User: How does a small helical protein grip a surface where greasy side chains lie among charged ones and flexible loops? The target is a MarR family transcriptional regulator from the Terrabacteria group, and the binder has 64 residues.

Target: MSDINVLYEIKSLEKEIVRAFINNKDITIPENIFPSPTQFQIIECIIENKNQEINQKDLEKHLNLSRATISGVLQTMEKKNLIKRVTNREDVRTKKIILNEKTKEIFEKKRKTIEHTEKKLIKNISEEDLETFLKVLNIMKENIKKEEGKDKIC

Starting binder: SLVDKIREFLERRGDPDLGAKLYRSERFADRVARYYLKYRFLFGDSDDVNEEVLELVIDQVESE

Predicted complex (target, then binder):
Amino acid sequence: MSDINVLYEIKSLEKEIVRAFINNKDITIPENIFPSPTQFQIIECIIENKNQEINQKDLEKHLNLSRATISGVLQTMEKKNLIKRVTNREDVRTKKIILNEKTKEIFEKKRKTIEHTEKKLIKNISEEDLETFLKVLNIMKENIKKEEGKDKIC
Amino acid sequence: SLVDKIREFLERRGDPDLGAKLYRSERFADRVARYYLKYRFLFGDSDDVNEEVLELVIDQVESE
Repeated sequence: MSDINVLYEIKSLEKEIVRAFINNKDITIPENIFPSPTQFQIIECIIENKNQEINQKDLEKHLNLSRATISGVLQTMEKKNLIKRVTNREDVRTKKIILNEKTKEIFEKKRKTIEHTEKKLIKNISEEDLETFLKVLNIMKENIKKEEGKDKIC
Repeated sequence: SLVDKIREFLERRGDPDLGAKLYRSERFADRVARYYLKYRFLFGDSDDVNEEVLELVIDQVESE
């Protein structure tokens, strides 16, 4: 191959990142109440909006998911003791969603693990080089987006 | 279950002689599941199994 293959290098980096994560001895996964990716999206949305009362409609909007989908996921989360639904005194038909303390701990562990890995990944990269790299990545994403038309959500 | 989906993937994937020895073991499928769950914990964006990542995880477990 006469030139650097950007696609190959991106795939190669992804493989190295995945292998580093699965081999990391500091990552411990709670076995009994491990949230699914969709459940994590809900948890993250609630945490990021901690100064607001979050109800089911808010989640439907933020995550761009159907009422039926969100309702089913919330029911599962409630059965797993990840959340509680509390009746709003001002509107008894609207229930706010509260994270249990264990749920907050699981999210913080995930966030800290990601943050630690991010710092390791960008170690010894200057702010200028990192800014350029991110700019290039965004251009590549826009090139792909022209064929997909996907919008970003929460 | 995730372990069941891993077994199904292993059946489609490889050499029956070597692969059959490896994926018939409950320890192998359980090890693959535990490694895959680390990936999903950090990067998962879908409840569906990401087969490209599963292949990487399987290769990792086989190399151990």

Model: It has to cover nonpolar patches while leaving charges with water or a partner. Every structure here is computed, and every verdict on binding comes from a prediction rather than a measurement. Each variant is built on the incumbent, the best design so far, and all substitutions are in the binder.

User: What does V57A do? V57, on helix 4, only grazes target I22.

Model: Predicted binding is about the same. Alanine still grazes I22, so the larger side chain probably adds little.

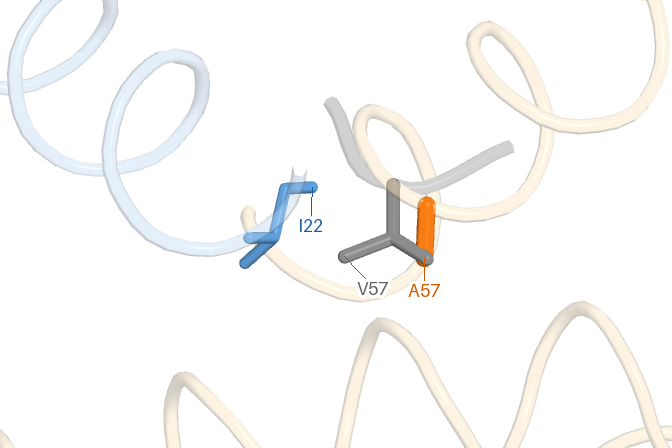
V57A beside target I22, with the old side chain gray, the new one orange and target residues blue. These views use one predicted model apiece and draw its polar contacts as dashes; only those that persist from model to model count as bonds in the text.

User: And F43L? F43, on helix 3, rests against target I17 and F21.

Model: This variant is predicted to bind better and becomes the incumbent. Leucine keeps only F21, but binder V3, F41 and V53 gain contacts with target E31, F107 and V18, respectively. A smaller side chain may let its neighbors settle closer.

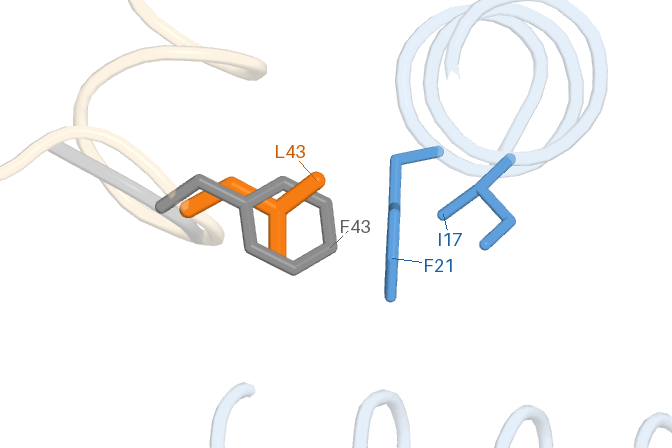
F43L with target I17 and F21.

User: What about A20E+L43F? A20, on helix 2, has no steady target contact, and L43 touches target F21.

Model: It is predicted to bind worse. E20 stays off the target and F43 touches F21, while contacts with target E31 and F107 disappear. That fits a preference for leucine, though E20 may contribute.

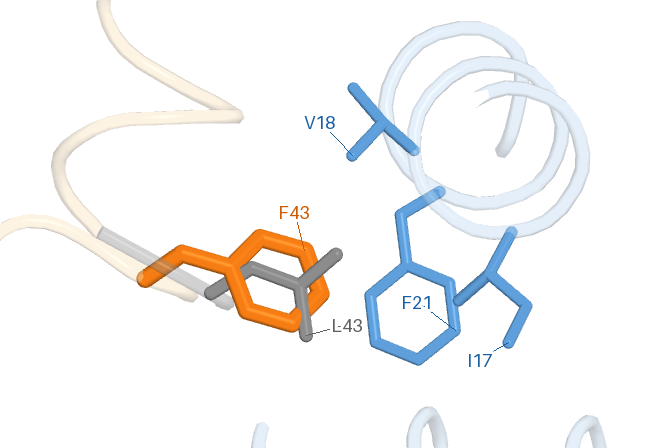
L43F with target I17, V18 and F21.

User: L37K+E52P+L56F? L37 touches target E31 and F34, E52 forms a salt bridge with target K11, and L56 lies on target K15 and V18.

Model: The combination is predicted to bind worse. F56 adds target R19, but K37 keeps only F34 and P52 loses the bridge. Proline could also disturb helix 4; the effects cannot be separated.

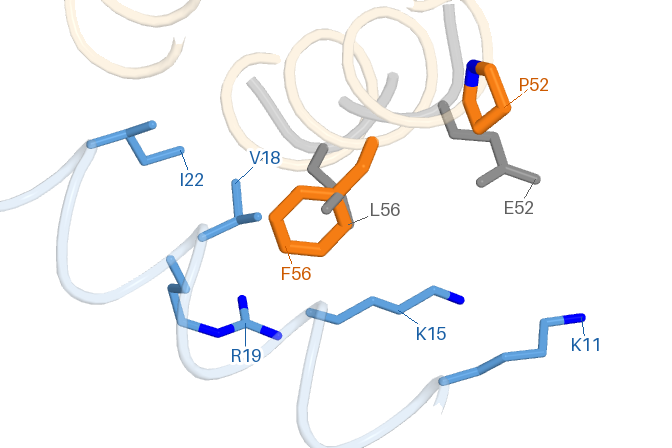
L56F and E52P with target K11, K15, V18, R19 and I22.

User: How does Y35I+K38Y+F41Y fare? Y35 touches target I22, and K38 hydrogen-bonds to the target backbone at I22 and N24. F41 nestles among target I27, I29, F34, F40, I106, F107 and K110.

Model: It is predicted to bind far worse, with no reliable placement on the target. Burying a hydroxyl at 41 or losing the lysine's hydrogen bonds could each be costly.

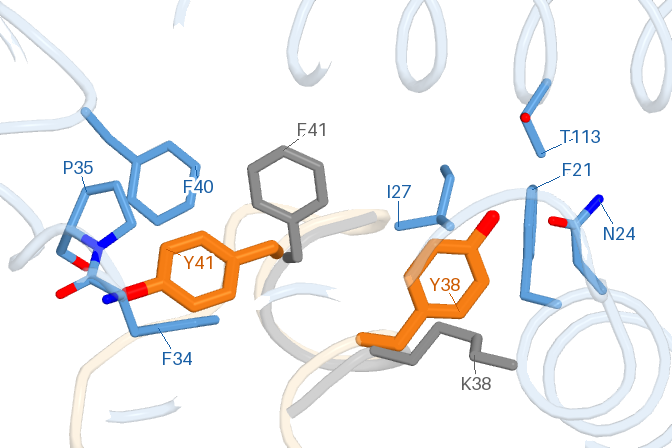
F41Y and K38Y, superimposed on the incumbent's pose, near target F21, N24, I27, F34 and F40.

User: And Y35F+F41T+L43F, replacing the residues on target I22, in that nonpolar pocket and on target F21?

Model: This too is predicted to bind far worse, and its position is uncertain. Threonine is probably too small and polar for the pocket, although it is not tested alone.

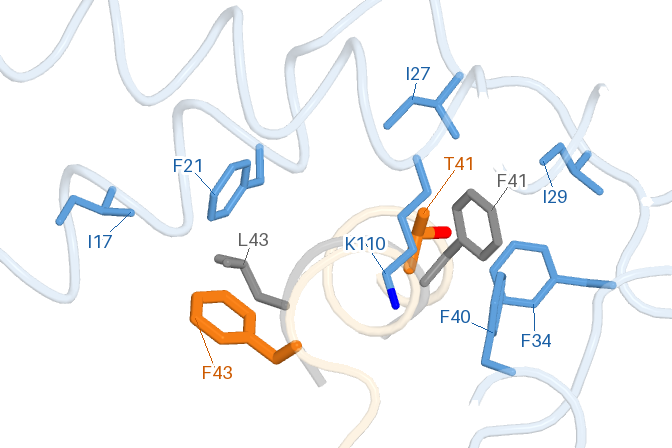
F41T and L43F with target F21, I27, I29, F34, F40 and K110.

User: What of L2I+V3A, on helix 1? L2 has no steady contact, while V3 touches target E31.

Model: The pair is predicted to bind worse. Neither new residue holds a target contact, so trimming valine may remove useful packing.

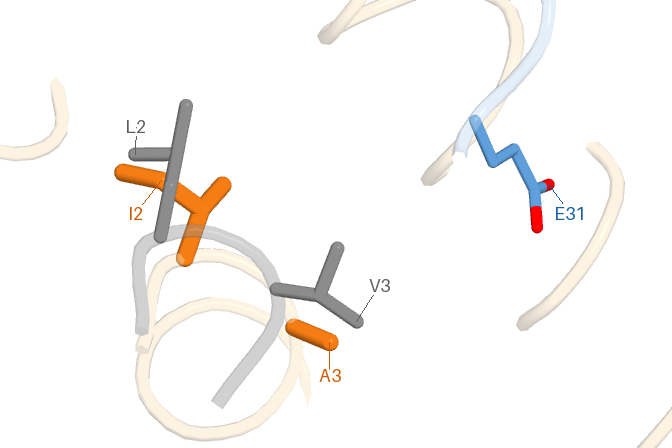
V3A and L2I near target E31.

User: V53H? V53, on helix 4, sits against target V18.

Model: The histidine variant is predicted to bind worse. It retains V18 and hydrogen-bonds to target E14, while binder V3 loses target E31. The new bond may not repay putting a polar ring beside a nonpolar patch.

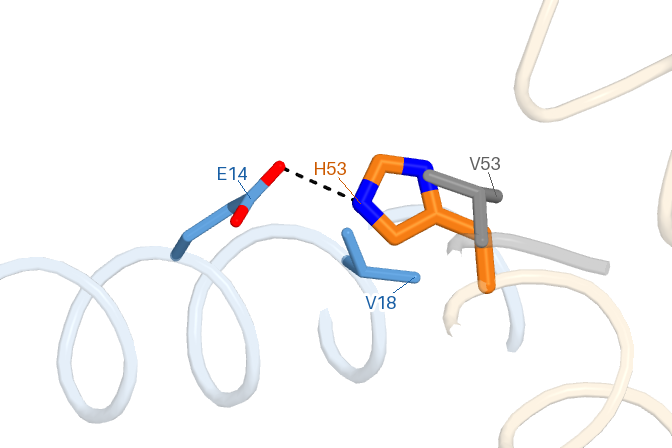
V53H with target E14 and V18.

User: Y35K+L42Q? Y35 leans on target I22, and L42 on target F21, I27, K110 and T113.

Model: Predicted binding hardly changes. K35 hydrogen-bonds to target N23 and Q42 keeps all four neighbors, although hydrogen bonds from binder K38 to target I22 and binder F41 to target K110 go. Both positions appear to tolerate long polar side chains.

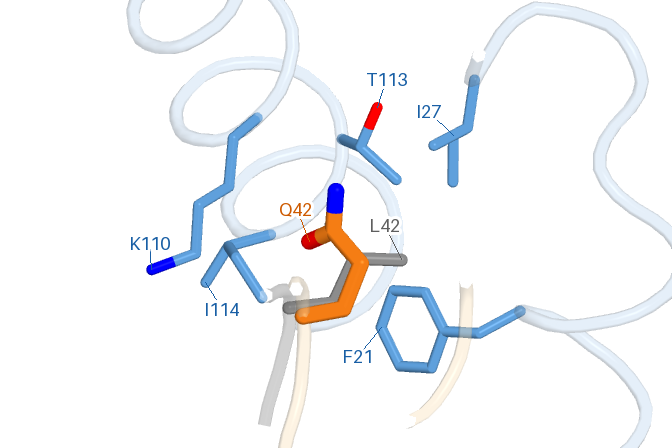
L42Q with target F21, I27, K110, T113 and I114.

User: What about L2I alone, where leucine has no steady contact?

Model: It is predicted to bind about as well, and isoleucine also stays clear. That points to V3A in the earlier pair. Yet V3 loses target E31 here too, so that contact alone cannot explain the earlier drop.

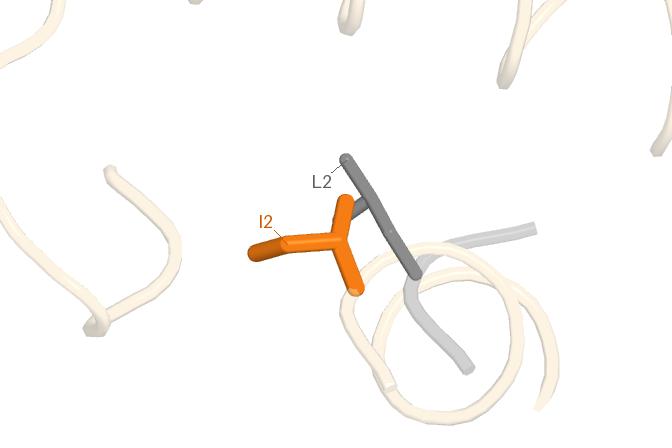
L2I, with no target residue close enough to draw.

User: L43A+Q60L? L43 contacts target F21; Q60 touches target I22 and hydrogen-bonds to target N23.

Model: The variant is predicted to bind worse. Alanine scarcely reaches F21, and L60 shifts to target R19 without the hydrogen bond. Either loss could be responsible.

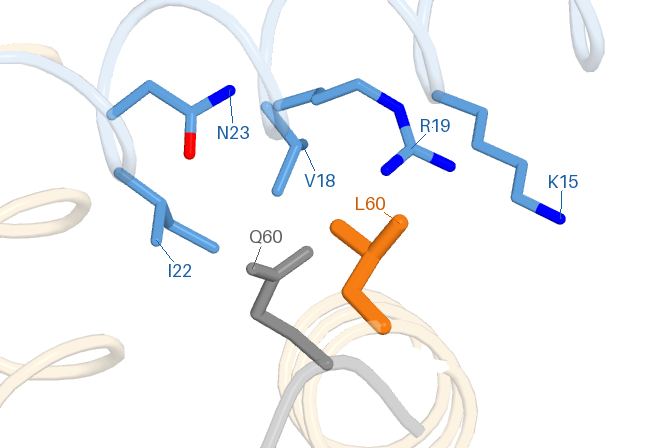
Q60L with target K15, V18, R19, I22 and N23.

User: L22I+Y39V+Q60K? Binder L22 has no steady contact, Y39 touches target V18, and Q60 meets target I22 and N23.

Model: Together they are predicted to bind better, and all three carry forward. Binder I22 stays off the target, K60 preserves glutamine's contacts, and V39 lies against target F21 and I22. Binder K38 gains a hydrogen bond to the backbone of target F21. The compact valine may seat helix 3 better, but its share is unknown.

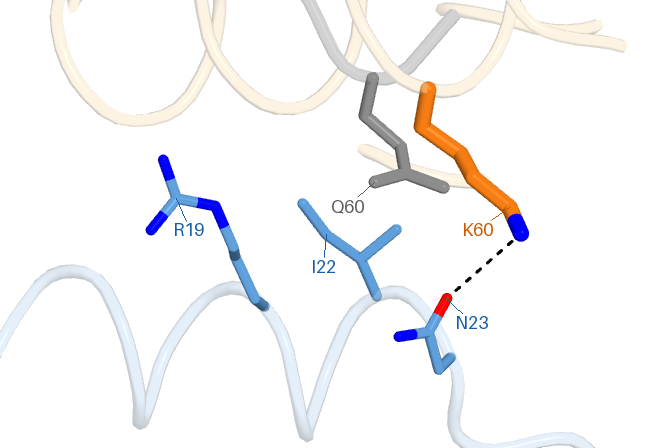
Q60K with target R19, I22 and N23.

User: S46Y+V53I? S46, in a loop, touches target P37, and V53 touches target V18.

Model: No real difference is predicted. Both keep their partners, so the added bulk seems to find nothing new.

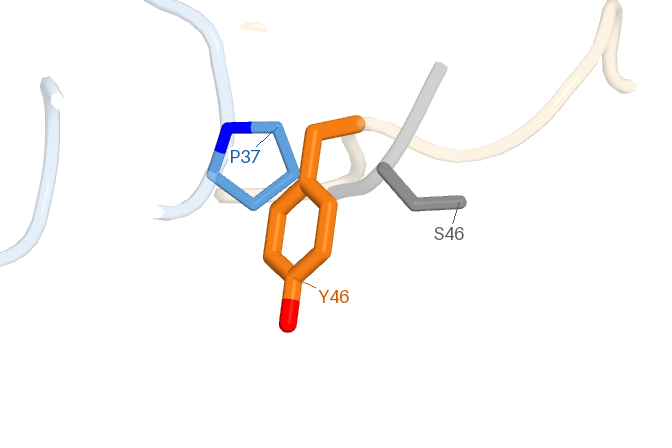
S46Y beside target P37.

User: Y35E+K38R? Both old residues contact target I22, and K38 also touches target I27 and bonds to the backbone of target F21, I22 and N24.

Model: This pair is predicted to bind worse, despite salt bridges from binder E35 and E64 to target K25. R38 keeps the backbone bonds but brings its positive charge near K25, and neither new residue lies against I22. Repulsion and lost packing may outweigh the bridges.

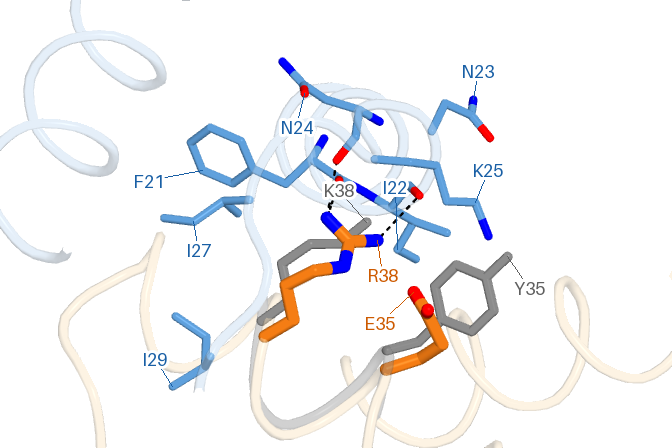
K38R and Y35E with target F21, I22, N24, K25 and I27.

User: E52F+V57I? E52 pairs with target K11 but is near the like-charged target E14, and V57 touches target I22.

Model: The prediction stays roughly level. F52 spreads across K11, E14 and K15 of the target, while I57 keeps I22. Packing and relieved repulsion may offset the missing salt bridge.

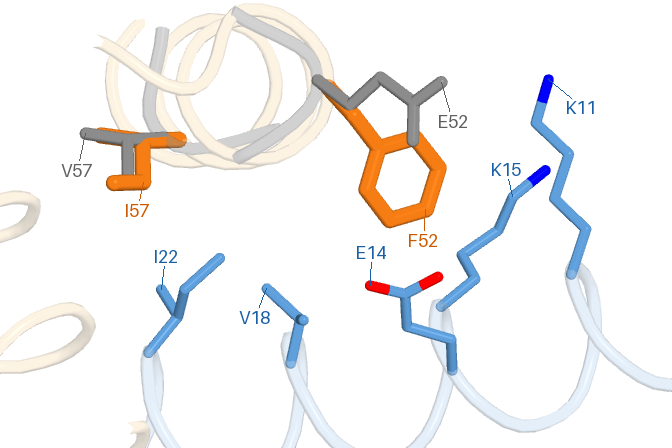
E52F and V57I with target K11, E14, K15, V18 and I22.

User: L2I+D45P? L2 now brushes target E31, and D45, in the loop after helix 3, has no steady contact.

Model: The result is predicted to bind better and becomes the incumbent. I2 reaches target F34, and P45 rests on target F34 and F40. Since L2I alone made little difference on an earlier incumbent, proline is the likelier contributor, perhaps by stiffening the loop and offering the aromatic rings a nonpolar face.

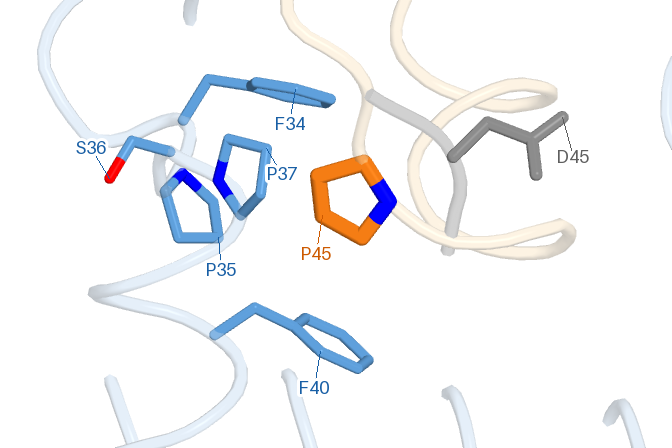
D45P with target F34, P35, S36, P37 and F40.

User: S1Y+F41D+V53W? S1 hydrogen-bonds to target E31, F41 fills the pocket, and V53 touches target V18.

Model: It is predicted to bind far worse. Y1 loses its contact, W53 keeps V18 and bonds to target E14, and D41 only skims target F34, P35, P37 and K110. Exchanging a buried ring for a short, charged group is the likeliest cause, though not isolated.

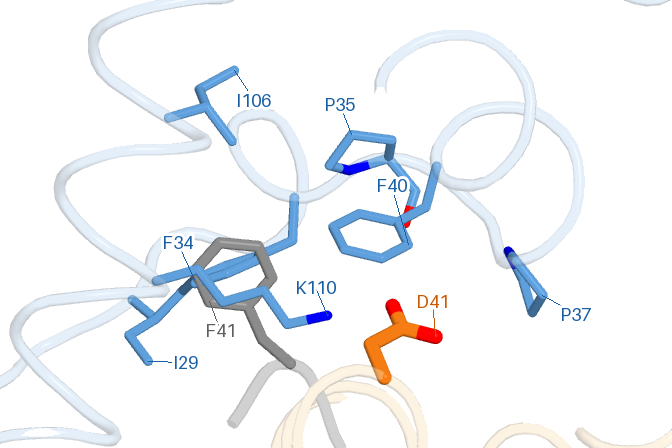
F41D with target I29, F34, P35, P37, F40, I106 and K110.

User: V49I, at a loop position without steady target contact?

Model: Predicted binding is essentially unchanged. Isoleucine finds no partner either.

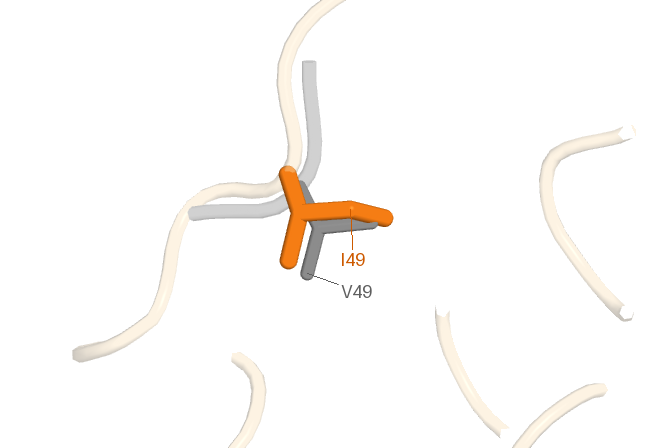
V49I, with no target residue within drawing range.

User: I22L+P45S+K60Q? Binder I22 is off the interface, P45 touches target F34 and F40, and K60 meets target I22 and N23.

Model: This variant is predicted to bind worse. L22 makes no contact, and S45 keeps both rings while bonding to the backbone of target P35. Q60 touches I22 but loses the N23 bond, and binder Y35 loses target I22. A looser loop or these lost contacts could account for it.

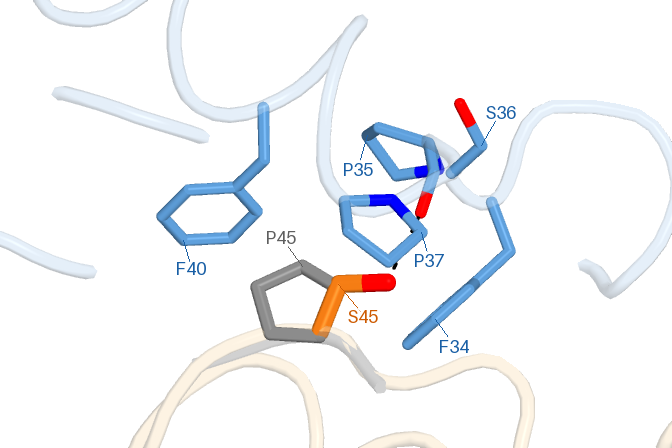
P45S with target F34, P35, S36, P37 and F40.

User: Which design comes out best, and what does this target want?

Model: The best carries L2I+L22I+Y39V+F43L+D45P+Q60K. It is predicted to bind far better than the start, with a confidently modelled interface.

Final binder: SIVDKIREFLERRGDPDLGAKIYRSERFADRVARYYLKVRFLLGPSDDVNEEVLELVIDKVESE

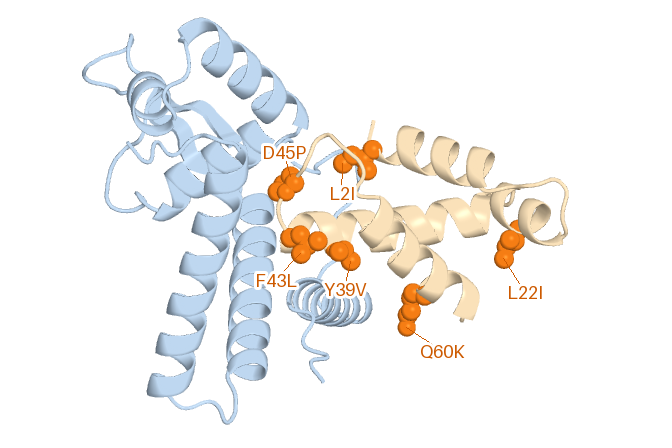
The final complex, with the target pale blue, the binder pale orange and side chains that differ from the start as orange spheres.

The predictions favor phenylalanine at binder 41, in the pocket around target I27, I29, F34, F40, I106 and F107. Every variant replacing it fares far worse, though each has other substitutions. Around target V18, F21 and I22, they favor modest aliphatic side chains: leucine at binder 43, valine or isoleucine at 53 and, less certainly, valine at 39.

They also favor lysine at binder 38 to bond with the target backbone, a hydrogen-bonding side chain at 60 for target N23, proline at 45 against target F34 and F40, and valine at 3. Binder positions 46, 49 and 57 seem tolerant. The predictions argue against polar groups at 41, histidine at 53, a return to phenylalanine at 43, and giving up nonpolar packing for exposed salt bridges.